User: The target is a bacterial MoaD/ThiS family protein: MARVKVKTFSVIRDALGADVVEVEVESPGTVGSVLDALLLKYGTALKEKIWDPEAGEMAPFLMRLNDEIIRSKFDMDRSIQDGDQIAIIFPIGGG
The starting binder is a nanobody: EVQLVESGGGLVQAGGSLRLSCVASGIILSENYVAWYRQPPGNERDWVATIYRESIHYADSVKGRFTVSRDNAKNTLYLQMNSLEPEDTATYYCWDLFRIIWGQGTLVTVSS

A model of the two together, with the target as the first chain:
């Protein structure tokens, strides 16, 4: 198992009810599997904040994996390790 | 409408093999982040494997025994499961992250 701390901001923090949450994913895991775990845990509350209803899919957003900026939908296969930190940086305009 | 439909589950003896299929409609699997998850009886869903473009990742628990592949012409994701063990007993789900959608699942039971 890999434990990942997820920092939340703005509307994501409001949806999850916390500034930081922790998820466990099967090792070695990926950035995508962390998002999967968040969606499994928080369900509709999280989906509503990251969904693009016009496109019918998850909206693009930025994330920080430790000290590296990564993009949703492009870097979902990036490997993660136990103790990694991810910050969800919602797109320009802050939602 | 986007839909994922799993099939190929069943009862198999330990040491046996099964191949699961996930047929997709309404999306193009090769353009999406797609994964296999499994839910053992009475437990939460666990990640099994992911395919995104040319990247394939496996959970340590299945590495060397399970193989993911994608047939783009049939828009179908496969999970080849070899050397099955009783702890592999679970409902197996196909998942697409970008559309945030699950299939209905297919049950795999591995008897000793």
């Amino acid at each position: 198992m890999a434990r990942v701390k997820v920092k939340t901001f703005s509307v994501i923090r409001d949806a999850l009810g916390a500034d930081v949450v922790e998820v466990e994913v099967e090792s070695p895991g990926t950035v995508g599997s962390v998002l999967d775990a968040l969606l499994l845990k928080y369900g509709t509350a999280l989906k509503e904040k990251i969904w693009d209803p016009e496109a019918g899919e998850m909206a693009p957003f930025l994330m920080r994996l430790n000290d590296e900026i990564i993009r949703s939908k492009f870097d979902m296969d990036r490997s993660i390790q136990d103790g990694d930190q991810i910050a969800i940086i919602f797109p320009i305009g802050g939602g | 409408e986007v839909q994922l439909v799993e099939s190929g589950g069943g009862l198999v003896q330990a040491g046996g093999s099964l191949r699961l299929s996930c047929v997709a409609s309404g999306i193009i699997l090769s353009e999406n982040y797609v994964a296999w998850y499994r839910q053992p009886p009475g437990n939460e869903r666990d990640w099994v494997a992911t395919i995104y473009r040319e990247s394939i990742h496996y959970a340590d628990s299945v590495k060397g025994r399970f193989t993911v592949s994608r047939d783009n012409a049939k828009n179908t994701l496969y999970l080849q499961m070899n050397s099955l063990e009783p702890e592999d007993t679970a409902t197996y789900y196909c998942w697409d992250l970008f559309r945030i959608i699950w299939g209905q699942g297919t049950l795999v039971t591995v008897s000793s």
Where do they meet?

Reply: The site combines helical target residues, including L35, D36, L39, L40, K47 and I50, with loop residues such as E57, M58, K73, M76 and D77. Numbering runs sequentially along each chain, not by an antibody scheme. All structures and binding effects here are computed, not measured. Each mutant is compared with the reference, the best design so far.

User: In CDR3, F98 lies against target M58, K73 and M76, with a backbone hydrogen bond to M58. I100 contacts target L39, K47, I50 and W51. Is F98D/I100V predicted to improve on the starting design?

Reply: No, it is a large predicted step backward, with no reliable binding pose. A charge among methionines and a shorter side chain at 100 could both weaken hydrophobic packing, but their effects can't be separated.

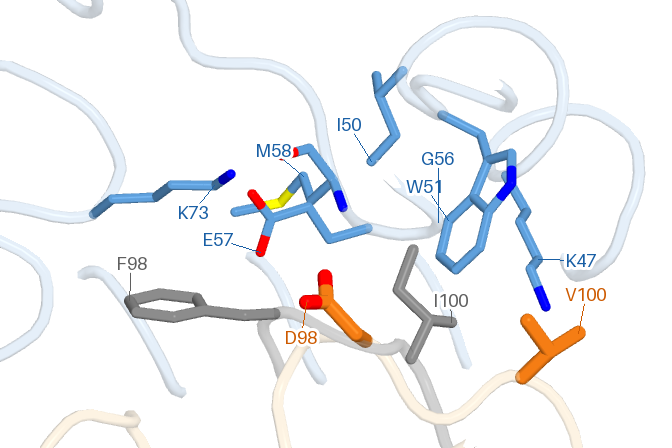
F98D/I100V overlaid on the reference pose near target I50, W51 and M58, with old side chains gray, new ones orange and target residues blue. Here and below, any dashes link polar atoms that lie close in one sampled model; some don't hold up in repeat predictions, and the text doesn't count them.

User: Y52 in CDR2 hydrogen-bonds to the backbone of target K73 and rests on D77. Does Y52F raise, lower or preserve predicted binding?

Reply: It roughly preserves it, so Y52 stays. Phenylalanine loses the hydrogen bond but touches target M76 and D77, while binder Y33 gains a bond to target D36 and some packing elsewhere is lost. The hydroxyl seems dispensable.

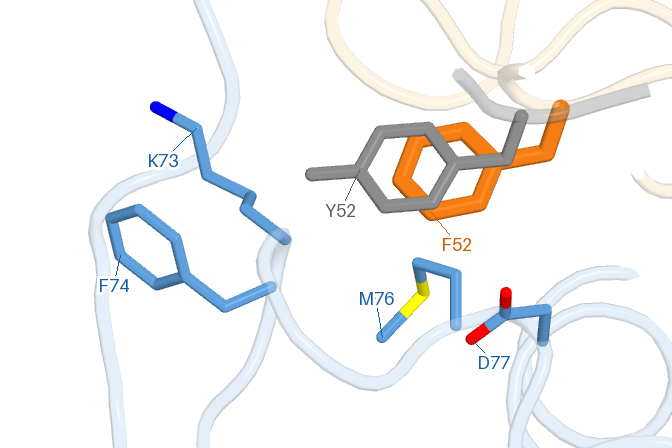
Y52F beside target K73, M76 and D77.

User: H57, also in CDR2, sits against target T30. Is H57E likely to make the binder stickier?

Reply: No, likely far less sticky, and the modelled binder finds no convincing position. Repulsion from nearby target D77 may contribute.

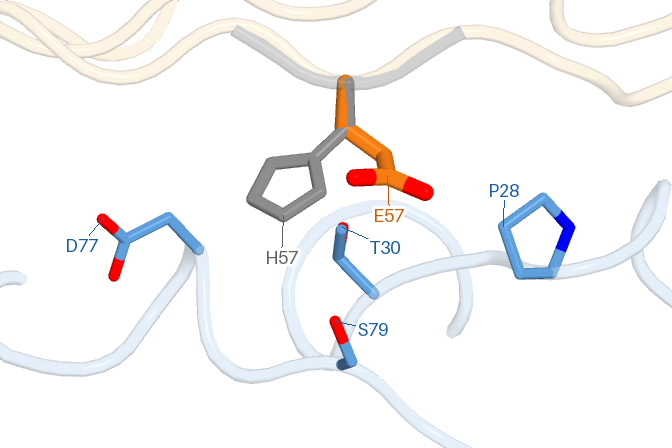
H57E overlaid on the reference pose near target P28, T30 and D77.

User: Would H57Y, at that same contact with target T30, be expected to bind less well than the reference?

Reply: Yes, much less well, again without a dependable pose. Tyrosine is neutral, so charge can't explain both losses. Histidine's compact, polar ring may fit where neither replacement does.

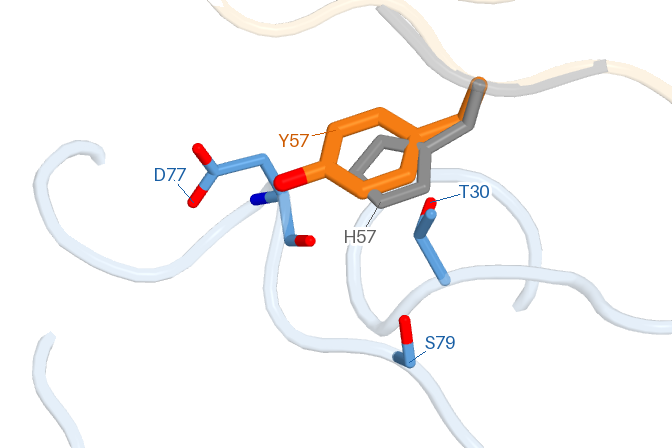
H57Y overlaid on the reference pose near target T30, D77 and S79.

User: Y58 in CDR2 only grazes target S27 and P28. Going by the predictions, would I regret ordering Y58H?

Reply: No, predicted binding improves, and this mutant becomes the reference. Histidine makes no lasting target contact, and binder A59 loses its contact with target E26, so the contacts don't explain the gain.

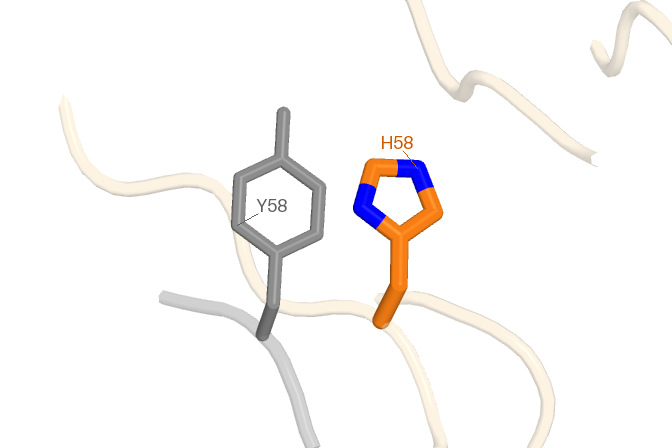
Y58H, with no target residue close enough to draw.

User: Y33 in CDR1 touches target G32 and M76 and hydrogen-bonds to the S33 backbone. R53 in CDR2 brushes target K73 and F74. Can I order Y33R/R53S without expecting to lose binding?

Reply: Yes, predicted binding improves, and both substitutions join the reference. R33 keeps the contact with target G32 and forms a salt bridge to D36, while S53 has no stable contact. Binder Y37 loses its hydrogen bond to target D36. The salt bridge is a plausible cause, but removing a positive charge near target K73 could also help.

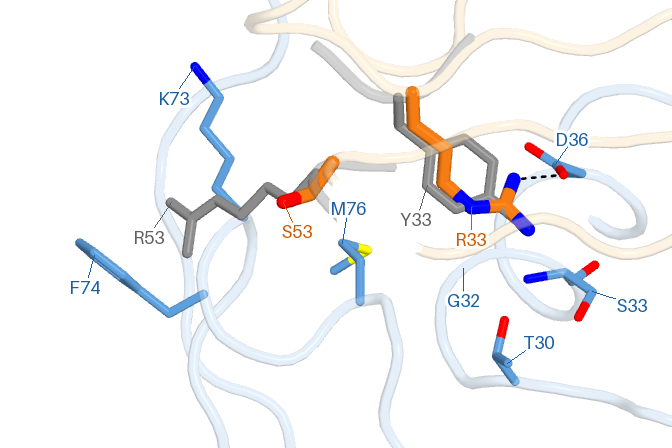
Y33R/R53S with target G32, D36, K73 and F74.

User: R33 now touches target G32 and pairs with D36. Is R33D a predicted improvement?

Reply: No, it is a big step backward, leaving no credible pose. Aspartate presumably turns attraction to target D36 into repulsion.

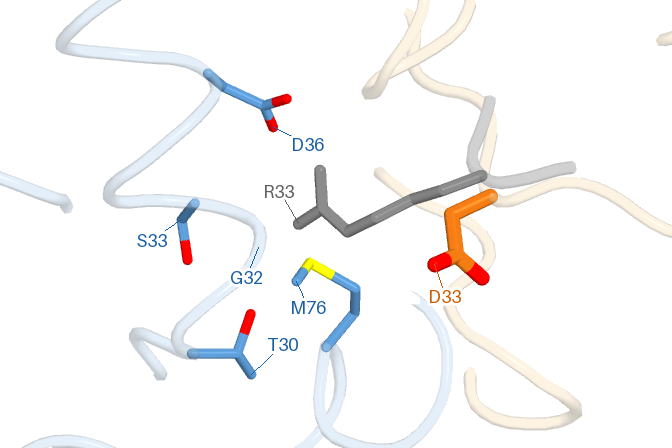
R33D overlaid on the reference pose near target G32, S33 and D36.

User: In CDR3, L97 nestles against target L35 and M58, and R99 makes a salt bridge with target E57. Does L97A/R99S raise, lower or preserve computed binding?

Reply: It lowers it sharply. A97 only skims target D36 and L39, and S99 makes a backbone hydrogen bond to target K47. Other contacts shift, with binder Y52 leaving target D77. Lost hydrophobic bulk, the lost salt bridge or both could be responsible.

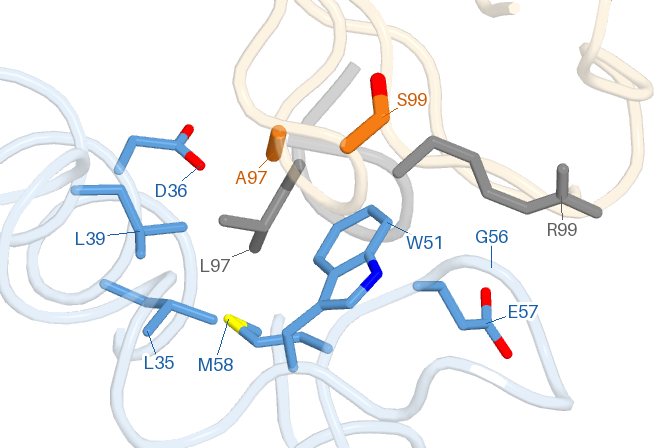
L97A/R99S with target L35, D36, E57 and M58.

User: Back at R33, which contacts target G32 and D36, is R33K likely to be stickier?

Reply: No, it is predicted to be far less sticky, with no trustworthy pose. Positive charge alone seems insufficient. Arginine's longer reach and flat guanidinium group, able to donate several hydrogen bonds, may be what suits target D36.

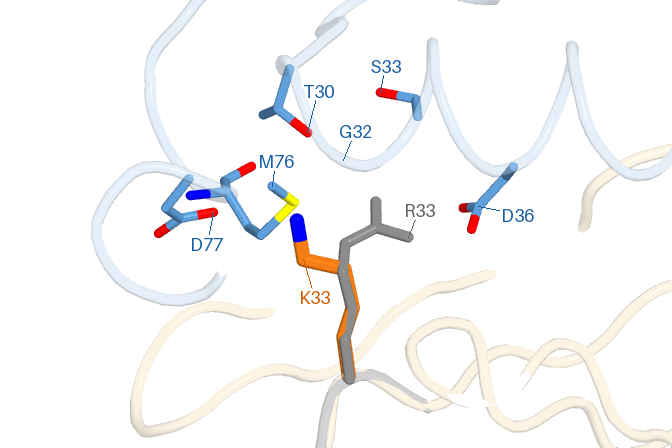
R33K overlaid on the reference pose near target G32, D36 and M76.

User: Y52 bonds to the target K73 backbone and touches M76 and D77. I100 sits among target L39, K47, I50, W51 and M58, with a backbone bond to K47. Would Y52G/I100E be expected to bind less well?

Reply: Yes, far less well, and its placement is uncertain. Glutamate puts a charge into a mostly hydrophobic pocket, and glycine removes a side chain and may loosen CDR2. Either could do the damage.

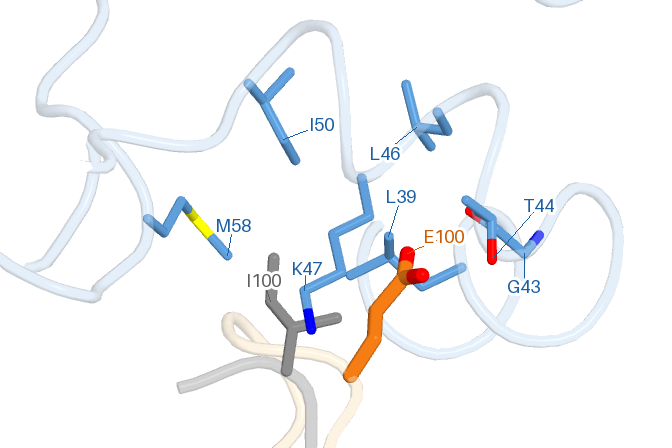
The I100E substitution overlaid on the reference pose near target L39, K47, I50 and M58.

User: Y52W/R99F changes the tyrosine on target K73, M76 and D77 and the arginine paired with target E57. Would the predictions make me regret ordering it?

Reply: Probably, since predicted binding gets worse. W52 touches target M76 and D77 without the K73 bond, and F99 lies on target G56 and E57. A ring can't replace a salt bridge, which may explain the drop, though tryptophan's share is unknown.

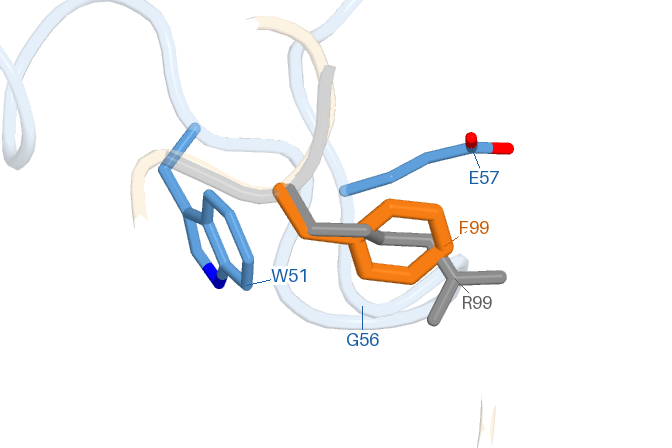
The R99F substitution beside target W51, G56 and E57.

User: S55 in CDR2 hydrogen-bonds to target D77. Can I order S55L without expecting weaker binding?

Reply: Yes, predicted binding holds about steady, and the reference keeps S55. Leucine leans on target D77 instead, so either the packing compensates or the hydrogen bond contributes little.

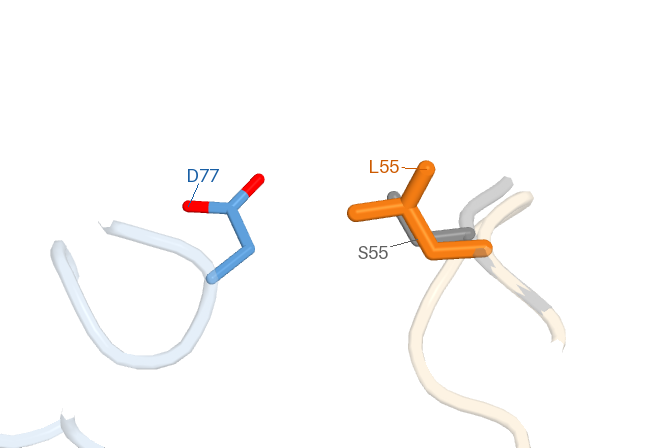
S55L beside target D77.

User: Y52 still bonds to the target K73 backbone and contacts M76 and D77. Is Y52R predicted to beat the reference?

Reply: No, they are roughly equal, so Y52 remains. Arginine keeps the K73 bond and D77 contact, and binder Y37 regains its bond to target D36. No salt bridge to target D77 appears, perhaps explaining why the charge adds little.

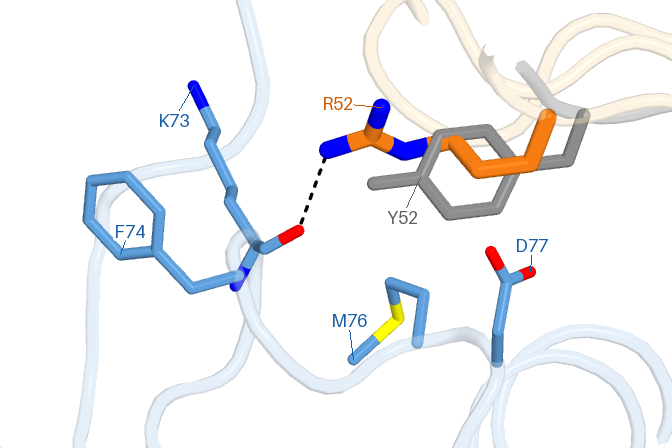
Y52R beside target K73, M76 and D77.

User: R99 lies against target E57 and forms a salt bridge with it. Does R99S alone raise, lower or preserve predicted binding?

Reply: It lowers it greatly. Serine makes only glancing contact with target K47, W51, G56 and E57. This isolates position 99 and suggests the salt bridge is a major anchor.

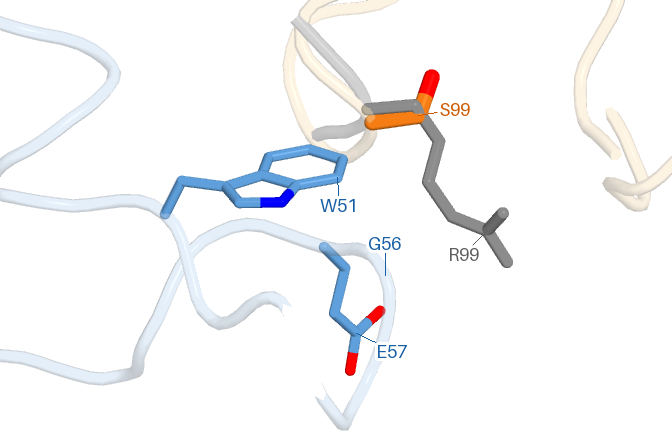
R99S near target W51, G56 and E57.

User: L97 rests on target L35 and M58. Is L97N likely to make the binder stickier?

Reply: No, likely much less sticky. Asparagine hydrogen-bonds to target D36 but gives up both hydrophobic contacts. Since it is close to leucine in size, the position probably needs nonpolar character.

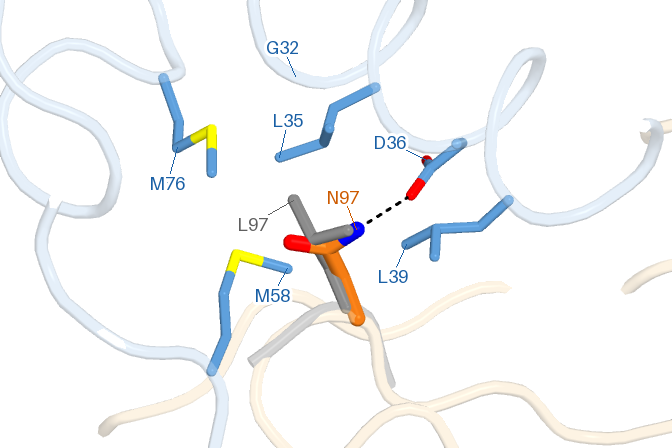
L97N with target L35, D36 and M58.

User: Would Y52I, replacing the tyrosine that bonds to target K73 and touches M76 and D77, be expected to bind less well?

Reply: No, it is predicted to bind better and becomes the reference. Isoleucine touches only target D77, while binder Y37 bonds to target D36 and binder W47 reaches target P28. A compact side chain may let the framework settle closer, although Y52R restored that Y37 bond without improving.

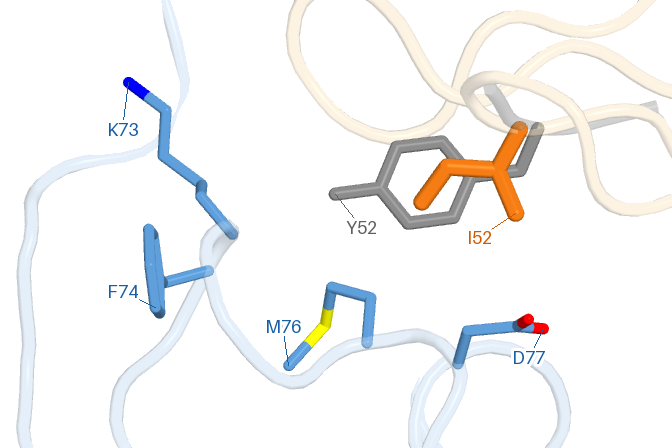
Y52I near target K73, M76 and D77.

User: R33Y returns the arginine on target G32 and D36 to the original tyrosine. Would I regret ordering it, judging by the predictions?

Reply: Probably, because predicted binding falls steeply and no reliable pose emerges. The starting design tolerated Y33, so with I52, S53 and H58 present, the binder seems to have come to depend on the salt bridge.

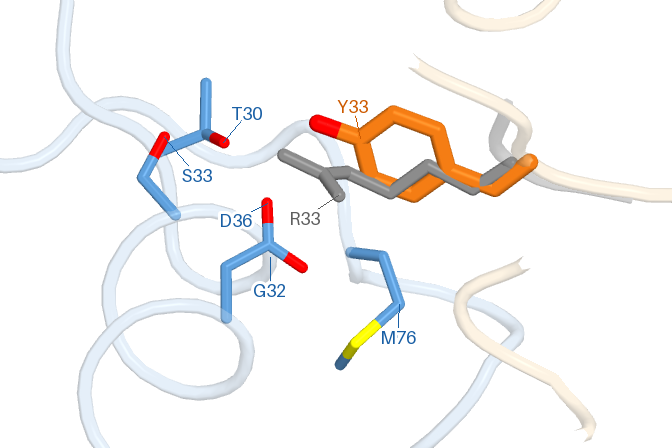
R33Y overlaid on the reference pose near target G32, S33 and D36.

User: R99 pairs with target E57, and I100 fills the pocket of target L39, K47, I50, W51 and M58. Can I order R99S/I100D without expecting to lose binding?

Reply: No, predicted binding drops heavily, with no convincing pose. R99S was already very costly alone, so this says little about I100D, although aspartate is an unlikely fit for that pocket.

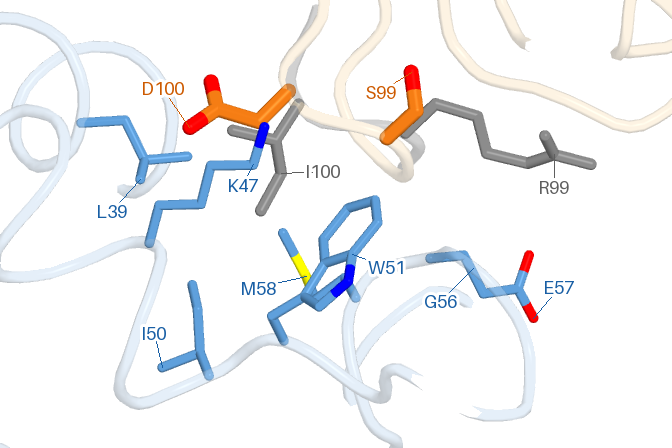
R99S/I100D overlaid on the reference pose near target L39, I50, W51 and E57.

User: Which design comes out best overall?

Reply: The one carrying Y33R/Y52I/R53S/Y58H, which has a confidently modelled interface and is predicted to bind far better than the start: EVQLVESGGGLVQAGGSLRLSCVASGIILSENRVAWYRQPPGNERDWVATIISESIHHADSVKGRFTVSRDNAKNTLYLQMNSLEPEDTATYYCWDLFRIIWGQGTLVTVSS

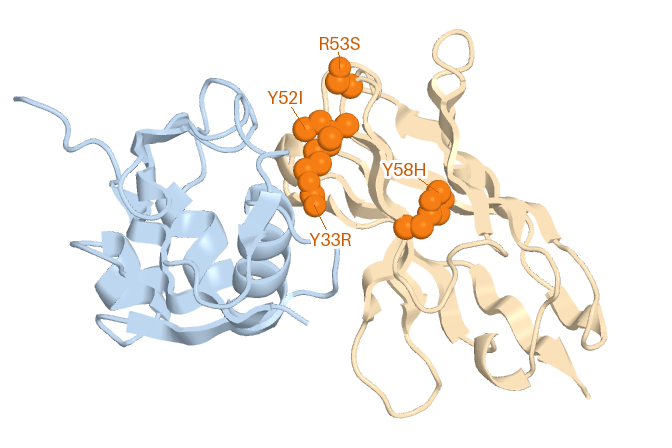
The final complex, with the target pale blue, the binder pale orange and side chains that differ from the start as orange spheres.

User: What does this target want from a binder?

Reply: The predictions favor a hydrophobic CDR3 flanked by two arginines, R33 pairing with target D36 and R99 with target E57. Lysine, aspartate and tyrosine all fare badly in place of R33, as does serine at 99.

Binder L97 covers target L35, M58 and M76, and polar asparagine is a poor substitute. F98 meets target K73 and M76 and bonds to the M58 backbone, while I100 fills the pocket around target L39, I50 and W51. Avoiding acids at 98 and 100 looks prudent, though those positions change only in double mutants. Binder Y37 and W95 bond to target D36, and R45 and W102 cover target L40, but none is tested by substitution.

In CDR2, the predictions favor keeping H57, which ends up hydrogen-bonded to target D77, over glutamate or tyrosine. Position 52 tolerates varied side chains and does best with isoleucine, while 55 accepts serine or leucine. H58 is favored for reasons the contacts don't reveal, and S53 is supported only together with R33.